# Editing a nanobody against an archaeal UPF0147 protein

The target was the archaeal UPF0147 protein AMDU3_IPLC00001G0366, and the binder was a 115-residue nanobody (VHH). All structures and binding effects here were computed rather than measured, so they remain predictions, however plausible.

Target sequence: MDEMTQILVDTTKMLDDLISDYSVPRNIRKNIQAAKLKLSQNKGSLDVRAATSISTLDEIVNDPNTPGHARTLIYTIMGKLEILQKKASTLH

Starting design: QVQLVESGGGLVQAGGSLRLSCAASGFTSSNYDMYWYRQAPGKEREWVAAIISSRGITEYADSVKGRFTISRDNAKNTVYLQMNSLKPEDTAVYYCYVYWSSKYWGQGTQVTVSA

Backbone model:
Amino acid sequence: MDEMTQILVDTTKMLDDLISDYSVPRNIRKNIQAAKLKLSQNKGSLDVRAATSISTLDEIVNDPNTPGHARTLIYTIMGKLEILQKKASTLH
Amino acid sequence: QVQLVESGGGLVQAGGSLRLSCAASGFTSSNYDMYWYRQAPGKEREWVAAIISSRGITEYADSVKGRFTISRDNAKNTVYLQMNSLKPEDTAVYYCYVYWSSKYWGQGTQVTVSA
Repeated sequence: MDEMTQILVDTTKMLDDLISDYSVPRNIRKNIQAAKLKLSQNKGSLDVRAATSISTLDEIVNDPNTPGHARTLIYTIMGKLEILQKKASTLH
Repeated sequence: QVQLVESGGGLVQAGGSLRLSCAASGFTSSNYDMYWYRQAPGKEREWVAAIISSRGITEYADSVKGRFTISRDNAKNTVYLQMNSLKPEDTAVYYCYVYWSSKYWGQGTQVTVSA
């Protein structure tokens, strides 16, 4: 499995874990699901999909209703997606 | 092979301090994020602190803010949790956690705070 695919698999698993974490408020979980959908959609290049997902996650970490544990995991996901975005952009 | 080994737990009186260590090995770089979790008897595992290398950020659960400090020594591949002003409520098994290519947990170190 190449590095970009591994990052995509890892970040998708991390997003799914947060979406199913009921200690996270429902509206935050729905917004996390929106970020996952932007990443997994078959529309647009992977670097753009990663960038769009990162932008959505950034809004979530700035939401005061986001619990601390979820915010820190989202930062980790964003860091991985930034690597993915950079690698995918070199394929254009 | 990735391994995480916690140490530094023990028995301490309320108001005391302990420093936990999480030694990491088998990583190809020091660009991983590190988390501390804890689990008290009969309770769910709960997040305590994180150090997010990509952003230079440390974060803490509300219950430990101002008392606990997470830090990292990259030369030793070791993350520390300095726990001050300990309370009986801090009694738990403390685990370090890394999500690299898989989820990696240490085996845990017991912290017991007596009144």

Numbering runs sequentially along each chain, not by an antibody scheme, and all edits are in the binder.

The starting design lay against a helical face of the target. In CDR1, D33 and Y35 hydrogen-bonded to target T76, while Y35 also bonded to the backbone of target T72 and touched L73. Framework W47 rested on target G68, H69 and T72. In CDR2, A50 and I52 met target T72, and I52, R55 and I57 gathered around target Y75. R55 and E59 formed salt bridges with target E82 and R71, respectively. In CDR3, Y99 leaned on target M14.

## 1. Y99K, S101R

For the Y99K, S101R variant, the predicted strength of binding shrank. Y99 had covered target M14, and S101 had grazed target Q6 and D10. With two long, positive side chains in CDR3, no reliable pose emerged. Lysine may be a poor substitute for a ring against methionine.

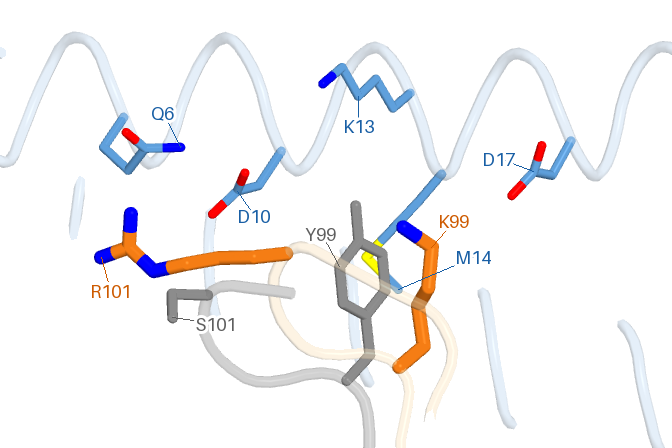
Y99K and S101R near target Q6, D10, K13, M14 and D17, with old side chains gray, new ones orange and target residues blue. Each close-up shows one of several predicted models, with close polar atoms joined by dashes; the discussion ignores those that don't recur across predictions.

## 2. A50S, W100A

A50S with W100A was worth a look, because it greatly improved predicted binding. A50 had simply rested against target T72, whereas serine hydrogen-bonded to it, a natural pairing of small polar side chains. In CDR3, W100 had only brushed target K80, and alanine remained peripheral. I52 and E59 lost their packing on target T72. The new bond plausibly helped, though removing the bulky tryptophan may also have mattered. Both edits were carried forward.

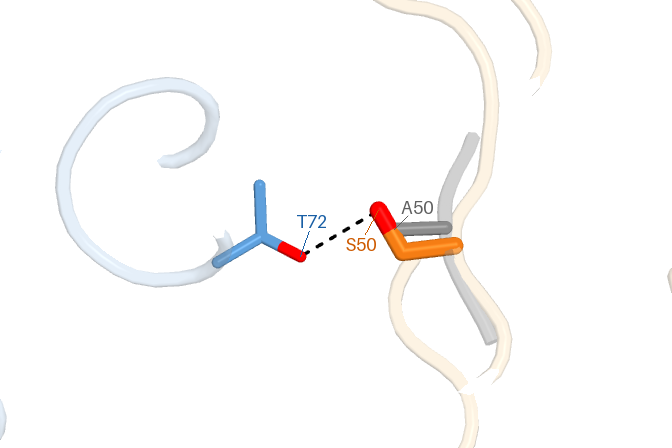
A50S beside target T72.

## 3. D33P, Y35Q, E59D, Y99D

On this prediction, D33P, Y35Q, E59D and Y99D made binding much weaker than in the best design so far. The binder could not be placed with confidence. The edits altered both hydrogen-bond partners of target T76, shortened the acid reaching target R71, and put a charge where a ring had covered target M14.

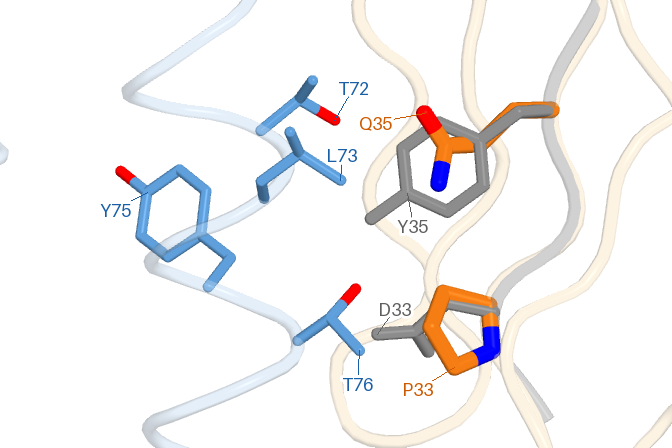
Y35Q and D33P, laid onto the earlier pose, with target T72, L73, Y75 and T76.

## 4. D33S, S50R, E59D, Y99F

The modelled interaction between the target and the D33S, S50R, E59D, Y99F variant suffered badly, and its pose was uncertain. Arginine may have been too large for serine's place beside target T72, and aspartate too short for the bridge to target R71. The effects of the edits facing target T76 and M14 could not be separated from these.

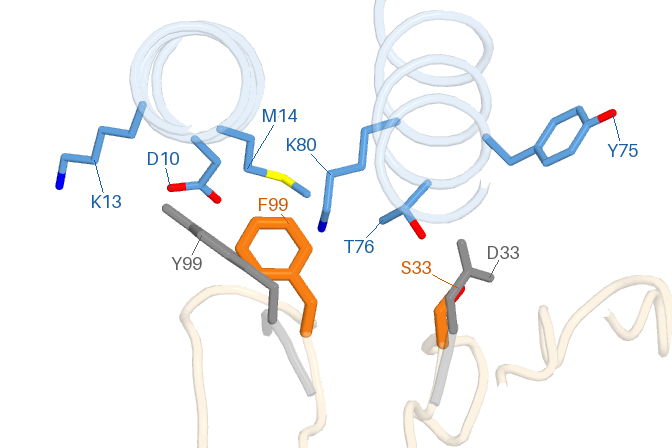
Y99F and D33S, laid onto the earlier pose, with target D10, K13, M14, Y75, T76 and K80.

## 5. Y35F, S50G, Y99F, K103L

With Y35F, S50G, Y99F and K103L, the best design so far remained by far the better predicted binder. No dependable pose was found. The edits removed the hydroxyls at 35 and 50, both bonded to target T72, and the one on the ring over target M14. They also took away the CDR3 lysine paired with target D17. The combined polar losses were a likely cost.

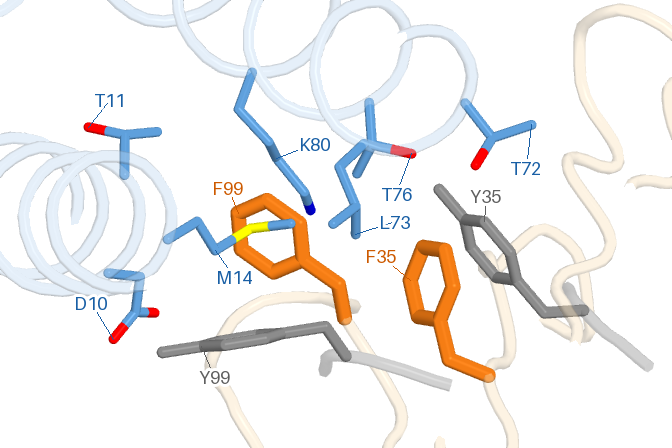
Y99F and Y35F with target D10, T11, M14, T72, L73, T76 and K80.

## 6. D33L, S101Q

For D33L with S101Q, computed binding strength fell steeply, leaving no trustworthy pose. D33 had bonded to target T76, and S101 had lightly touched target D10. Both replacements were bulkier, so crowding was one possible cause.

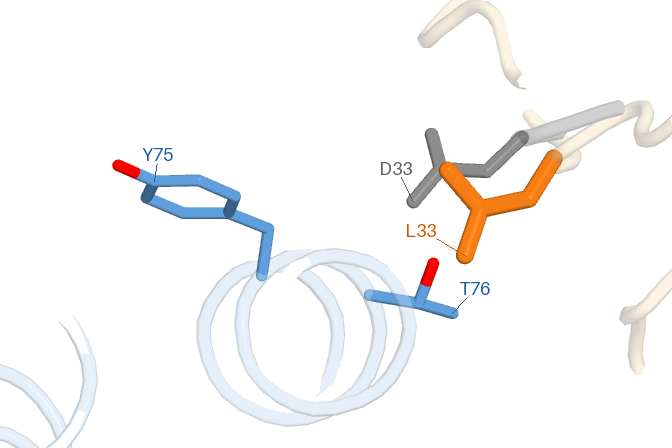
D33L, laid onto the earlier pose, with target Y75 and T76.

## 7. I52V, S102G

I52V with S102G impaired predicted binding. Valine settled against target T72 and Y75, which I52 had only skimmed, and CDR3 position 102 made no lasting contact either way. S50 and E59 gained packing, and Y99 bonded to target D17, but Y35 lost its hydrogen bonds and its contact with target L73. These mixed changes did not clearly explain the decline.

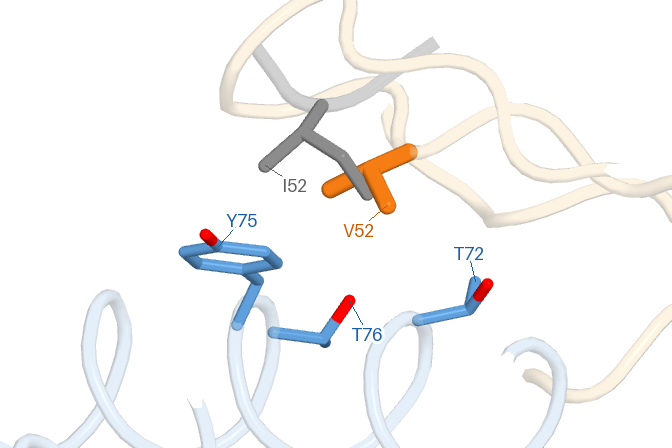
I52V with target T72, Y75 and T76.

## 8. Y35W, S50R

On this prediction, Y35W and S50R made binding far weaker, with no convincing placement of the binder. Y35 and S50 had both hydrogen-bonded to target T72. Enlarging them together probably overfilled the space around that small threonine.

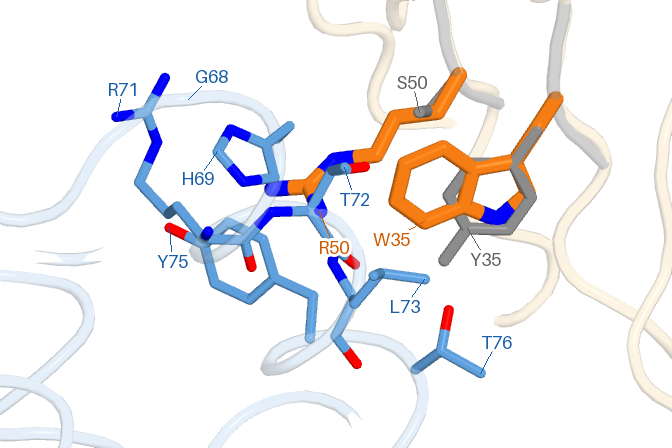
Y35W and S50R, laid onto the earlier pose, with target G68, H69, R71, T72, L73, Y75 and T76.

## 9. I52L, S54M, R55F, Y99F

The computed interaction with the I52L, S54M, R55F, Y99F variant suffered heavily, and the pose was unresolved. I52 and S54 had sat loosely by target Y75, and Y99 on target M14. R55 had both lain against target Y75 and paired with E82. Phenylalanine could not supply that salt bridge, which may have contributed.

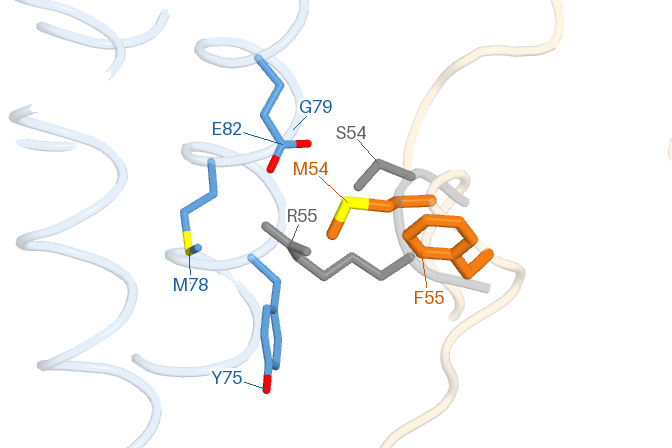
S54M and R55F, laid onto the earlier pose, with target Y75, M78, G79 and E82.

## 10. N31L, D33A, M34I, Y99F

With N31L, D33A, M34I and Y99F, the best design so far was outperformed by a wide predicted margin, and the pose shifted. In CDR1, N31 had made no stable contact, but leucine lay against target G79 and K80, with a backbone hydrogen bond to K80. F99 extended the ring's contacts from target M14 to D17 and L73. Position 34 stayed off the interface.

A33 gave up the hydrogen bond to target T76, and Y35 lost its hydrogen bonds and its contact with target L73. Meanwhile S50 gained packing on target T72, and E59 on target G68 and R71. Broader nonpolar contact seemed to outweigh the lost bonds, though no edit could be credited alone. All four were carried forward.

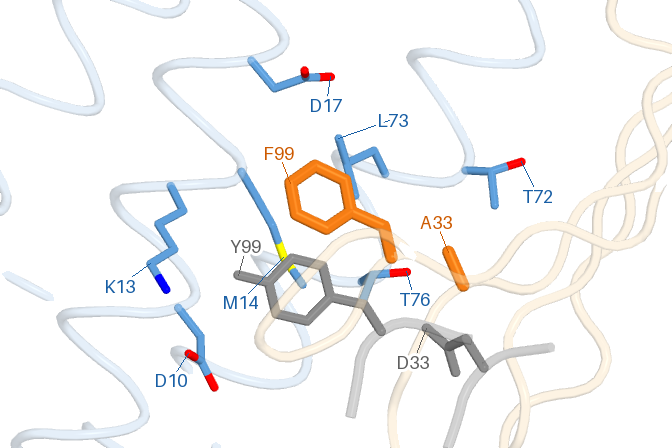
Y99F and D33A with target D10, K13, M14, D17, T72, L73 and T76.

## 11. S29Q, L31V, A33V, I52L

For the S29Q, L31V, A33V, I52L variant, predicted binding strength dropped sharply. CDR1 position 29 still only grazed target K80. V31 kept its hold on that lysine but traded target G79 for T76. V33 pressed on target T72, and L52 added target T76 to Y75. The contacts offered no clear cause, although β-branched valines may have fitted CDR1 poorly.

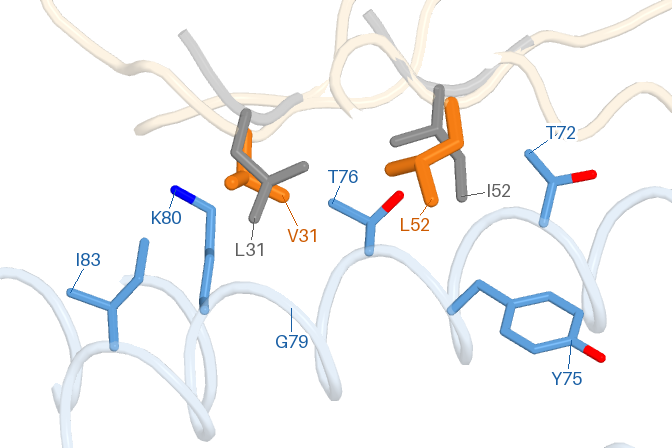
L31V and I52L with target T72, Y75, T76, G79, K80 and I83.

## 12. S50G, E59R, F99M, S101N

Together, S50G, E59R, F99M and S101N severely impaired predicted binding, and no credible pose remained. Glycine removed the hydroxyl bonded to target T72, and arginine put a like charge opposite target R71. The ring over target M14 was gone too, as was the serine that now bonded to target D10 and, through a backbone contact, K13.

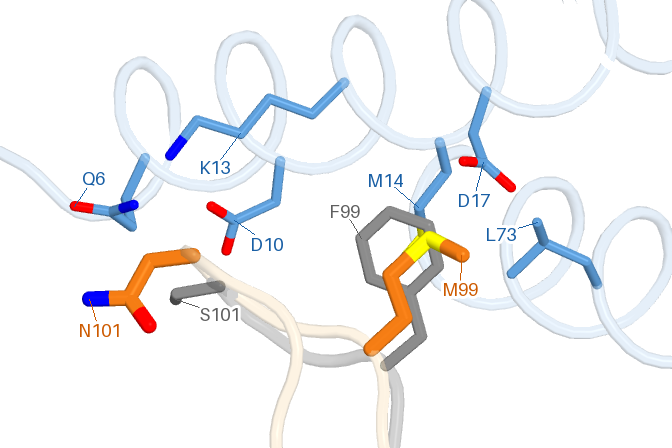
F99M and S101N, laid onto the earlier pose, with target Q6, D10, K13, M14, D17 and L73.

## 13. S50T, I52S, R55Q, E59W

On this prediction, S50T, I52S, R55Q and E59W made binding considerably weaker, without a settled pose. Threonine kept a hydroxyl for target T72 but added bulk, while serine offered target Y75 less nonpolar surface. R55 had been only loosely engaged with target G79 and E82. Tryptophan removed the acid paired with target R71, another plausible cost.

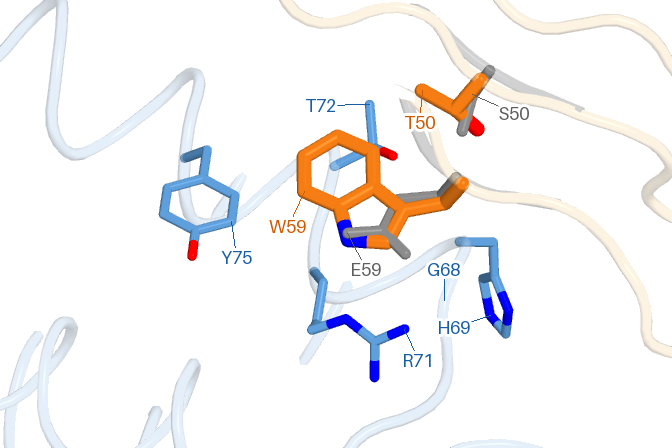
E59W and S50T, laid onto the earlier pose, with target G68, H69, R71, T72 and Y75.

## 14. L31S, Y32S, E59N, S101Y

The modelled interaction with the L31S, Y32S, E59N, S101Y variant suffered greatly. The CDR1 serines made no steady contact, forfeiting L31's hold on target G79 and K80 and Y32's light touch on target T76. N59 exchanged the salt bridge to target R71 for a hydrogen bond to T72, and Y101 lost serine's bonds to target D10 and K13. Weakening all three loops apparently outweighed I52's new packing on target T72.

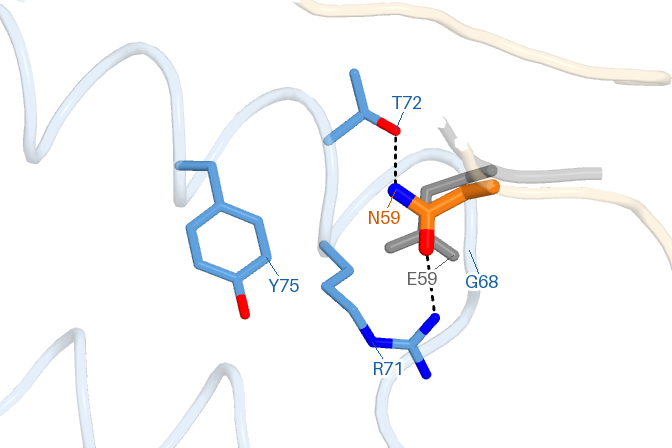
E59N with target G68, R71, T72 and Y75.

## 15. L31I, S50Y, S101D, K103L

Against L31I, S50Y, S101D and K103L, the best design so far stayed much the better predicted binder. The variant's pose was unreliable. Isoleucine reshaped the side chain facing target K80, and tyrosine probably crowded target T72. CDR3 gained an acid near target D10 while losing its salt bridge to target D17, a poor match for that acidic patch.

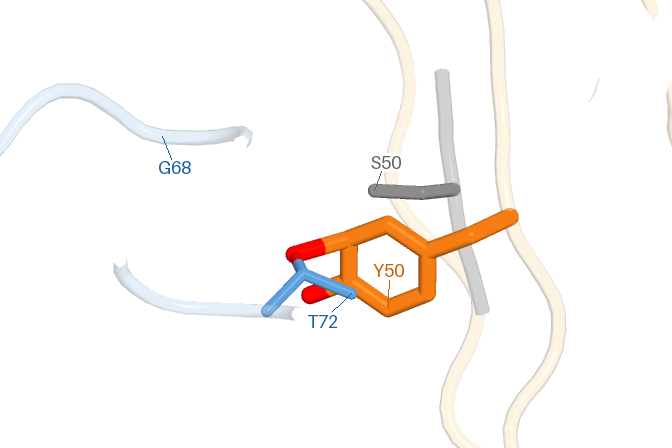
S50Y with target G68 and T72.

## 16. Y32N, I52L

For the Y32N, I52L variant, predicted binding strength grew. Y32 had merely brushed target T76, whereas asparagine hydrogen-bonded to target K80, a suitable partner for its amide oxygen. L52 covered target T76 as well as Y75. L31 moved from target G79 and K80 onto nonpolar I83, and R55 regained its contact with target Y75.

I52L had also appeared in two losing variants, so its value may have depended on the accompanying edits. Both edits were carried forward.

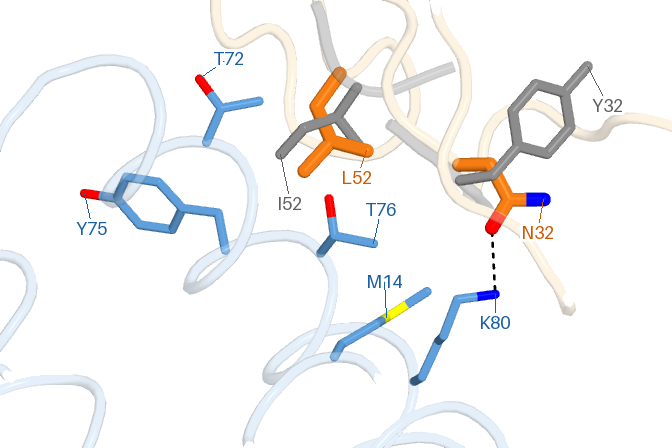
I52L and Y32N with target M14, T72, Y75, T76 and K80.

## 17. L31I, K103T

L31I with K103T strongly impaired predicted binding, and the binder's position became uncertain. L31 had rested on target I83, and K103 had paired with target D17. Losing that charge pair was a plausible cause, but isoleucine's different branching could also have mattered.

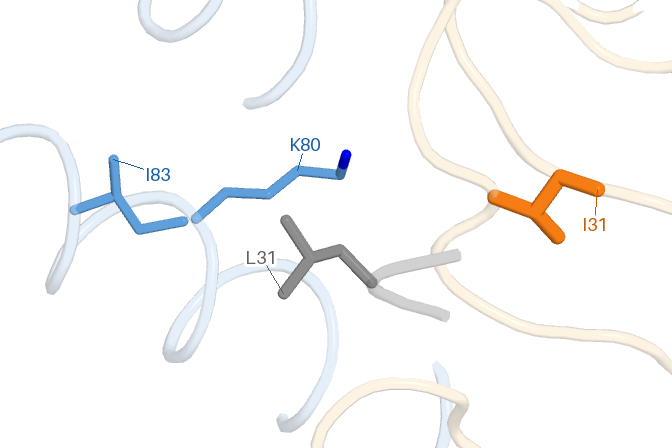
L31I, laid onto the earlier pose, with target K80 and I83.

## 18. L31V, N32K, R55Q, F99L

On this prediction, L31V, N32K, R55Q and F99L made binding much weaker, with no well-defined pose. Valine shortened the reach toward target I83, lysine risked repelling target K80, and glutamine removed the charge paired with target E82. Leucine replaced a ring that had spanned target K13, M14, D17 and L73.

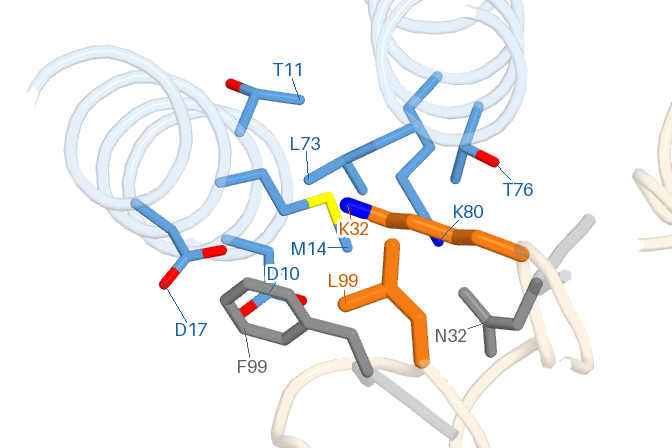
F99L and N32K, laid onto the earlier pose, with target D10, T11, M14, D17, L73, T76 and K80.

## 19. L31Y, E59K

The computed interaction with the L31Y, E59K variant suffered severely, and the pose could not be trusted. Tyrosine was bulkier than the leucine against target I83, and lysine probably turned the attraction to target R71 into repulsion.

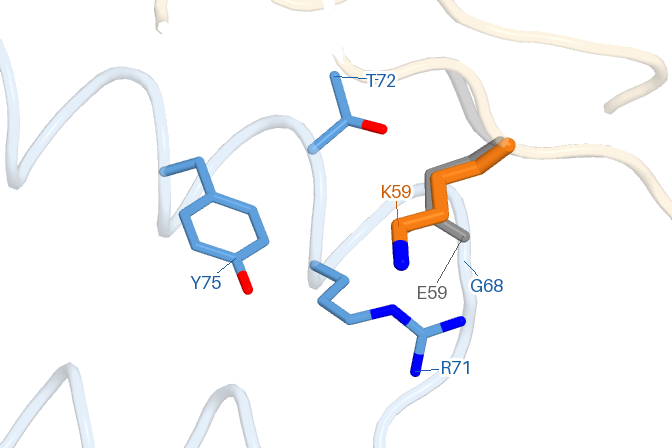
E59K, laid onto the earlier pose, with target G68, R71, T72 and Y75.

## The resulting design

Variant 16 was the best overall, carrying N31L, Y32N, D33A, M34I, A50S, I52L, Y99F and W100A. It had a confidently modelled interface and was predicted to bind far better than the starting design.

Final design: QVQLVESGGGLVQAGGSLRLSCAASGFTSSLNAIYWYRQAPGKEREWVASILSSRGITEYADSVKGRFTISRDNAKNTVYLQMNSLKPEDTAVYYCYVFASSKYWGQGTQVTVSA

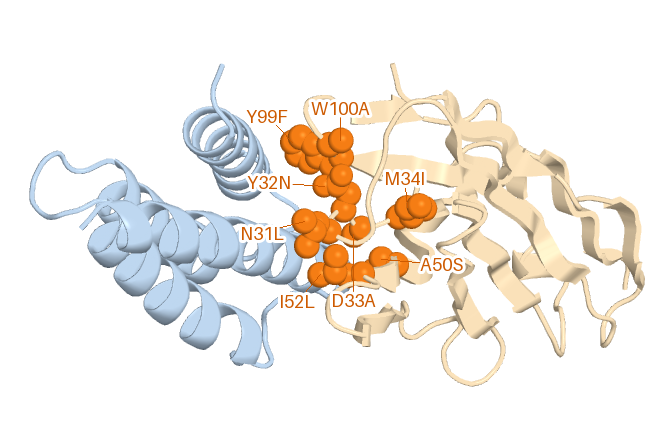
The whole final complex, with the target pale blue, the binder pale orange and side chains that differ from the start as orange spheres.

## What this target wants from a binder

Every variant combined edits, so preferences at single positions are inferences. At the center, the predictions favor a small hydroxyl-bearing serine at 50 for target T72, with Y35 alongside and W47 on target G68 and H69. L52, R55 and I57 enclose target Y75. Further out, they favor phenylalanine at 99 over target M14 and L73, and leucine at 31 against target I83.

Around this packing, they favor complementary polar partners: binder E59 for target R71, R55 for target E82, K103 for target D17, N32 for target K80 and S101 for target D10. The hydrogen bonds from binder positions 33 and 35 to target T76 appeared dispensable in the shifted pose.

The predictions argue against bulk at 50, large side chains at 33 or 101, losing the ring at 99, and removing or reversing the charges at 55, 59 and 103.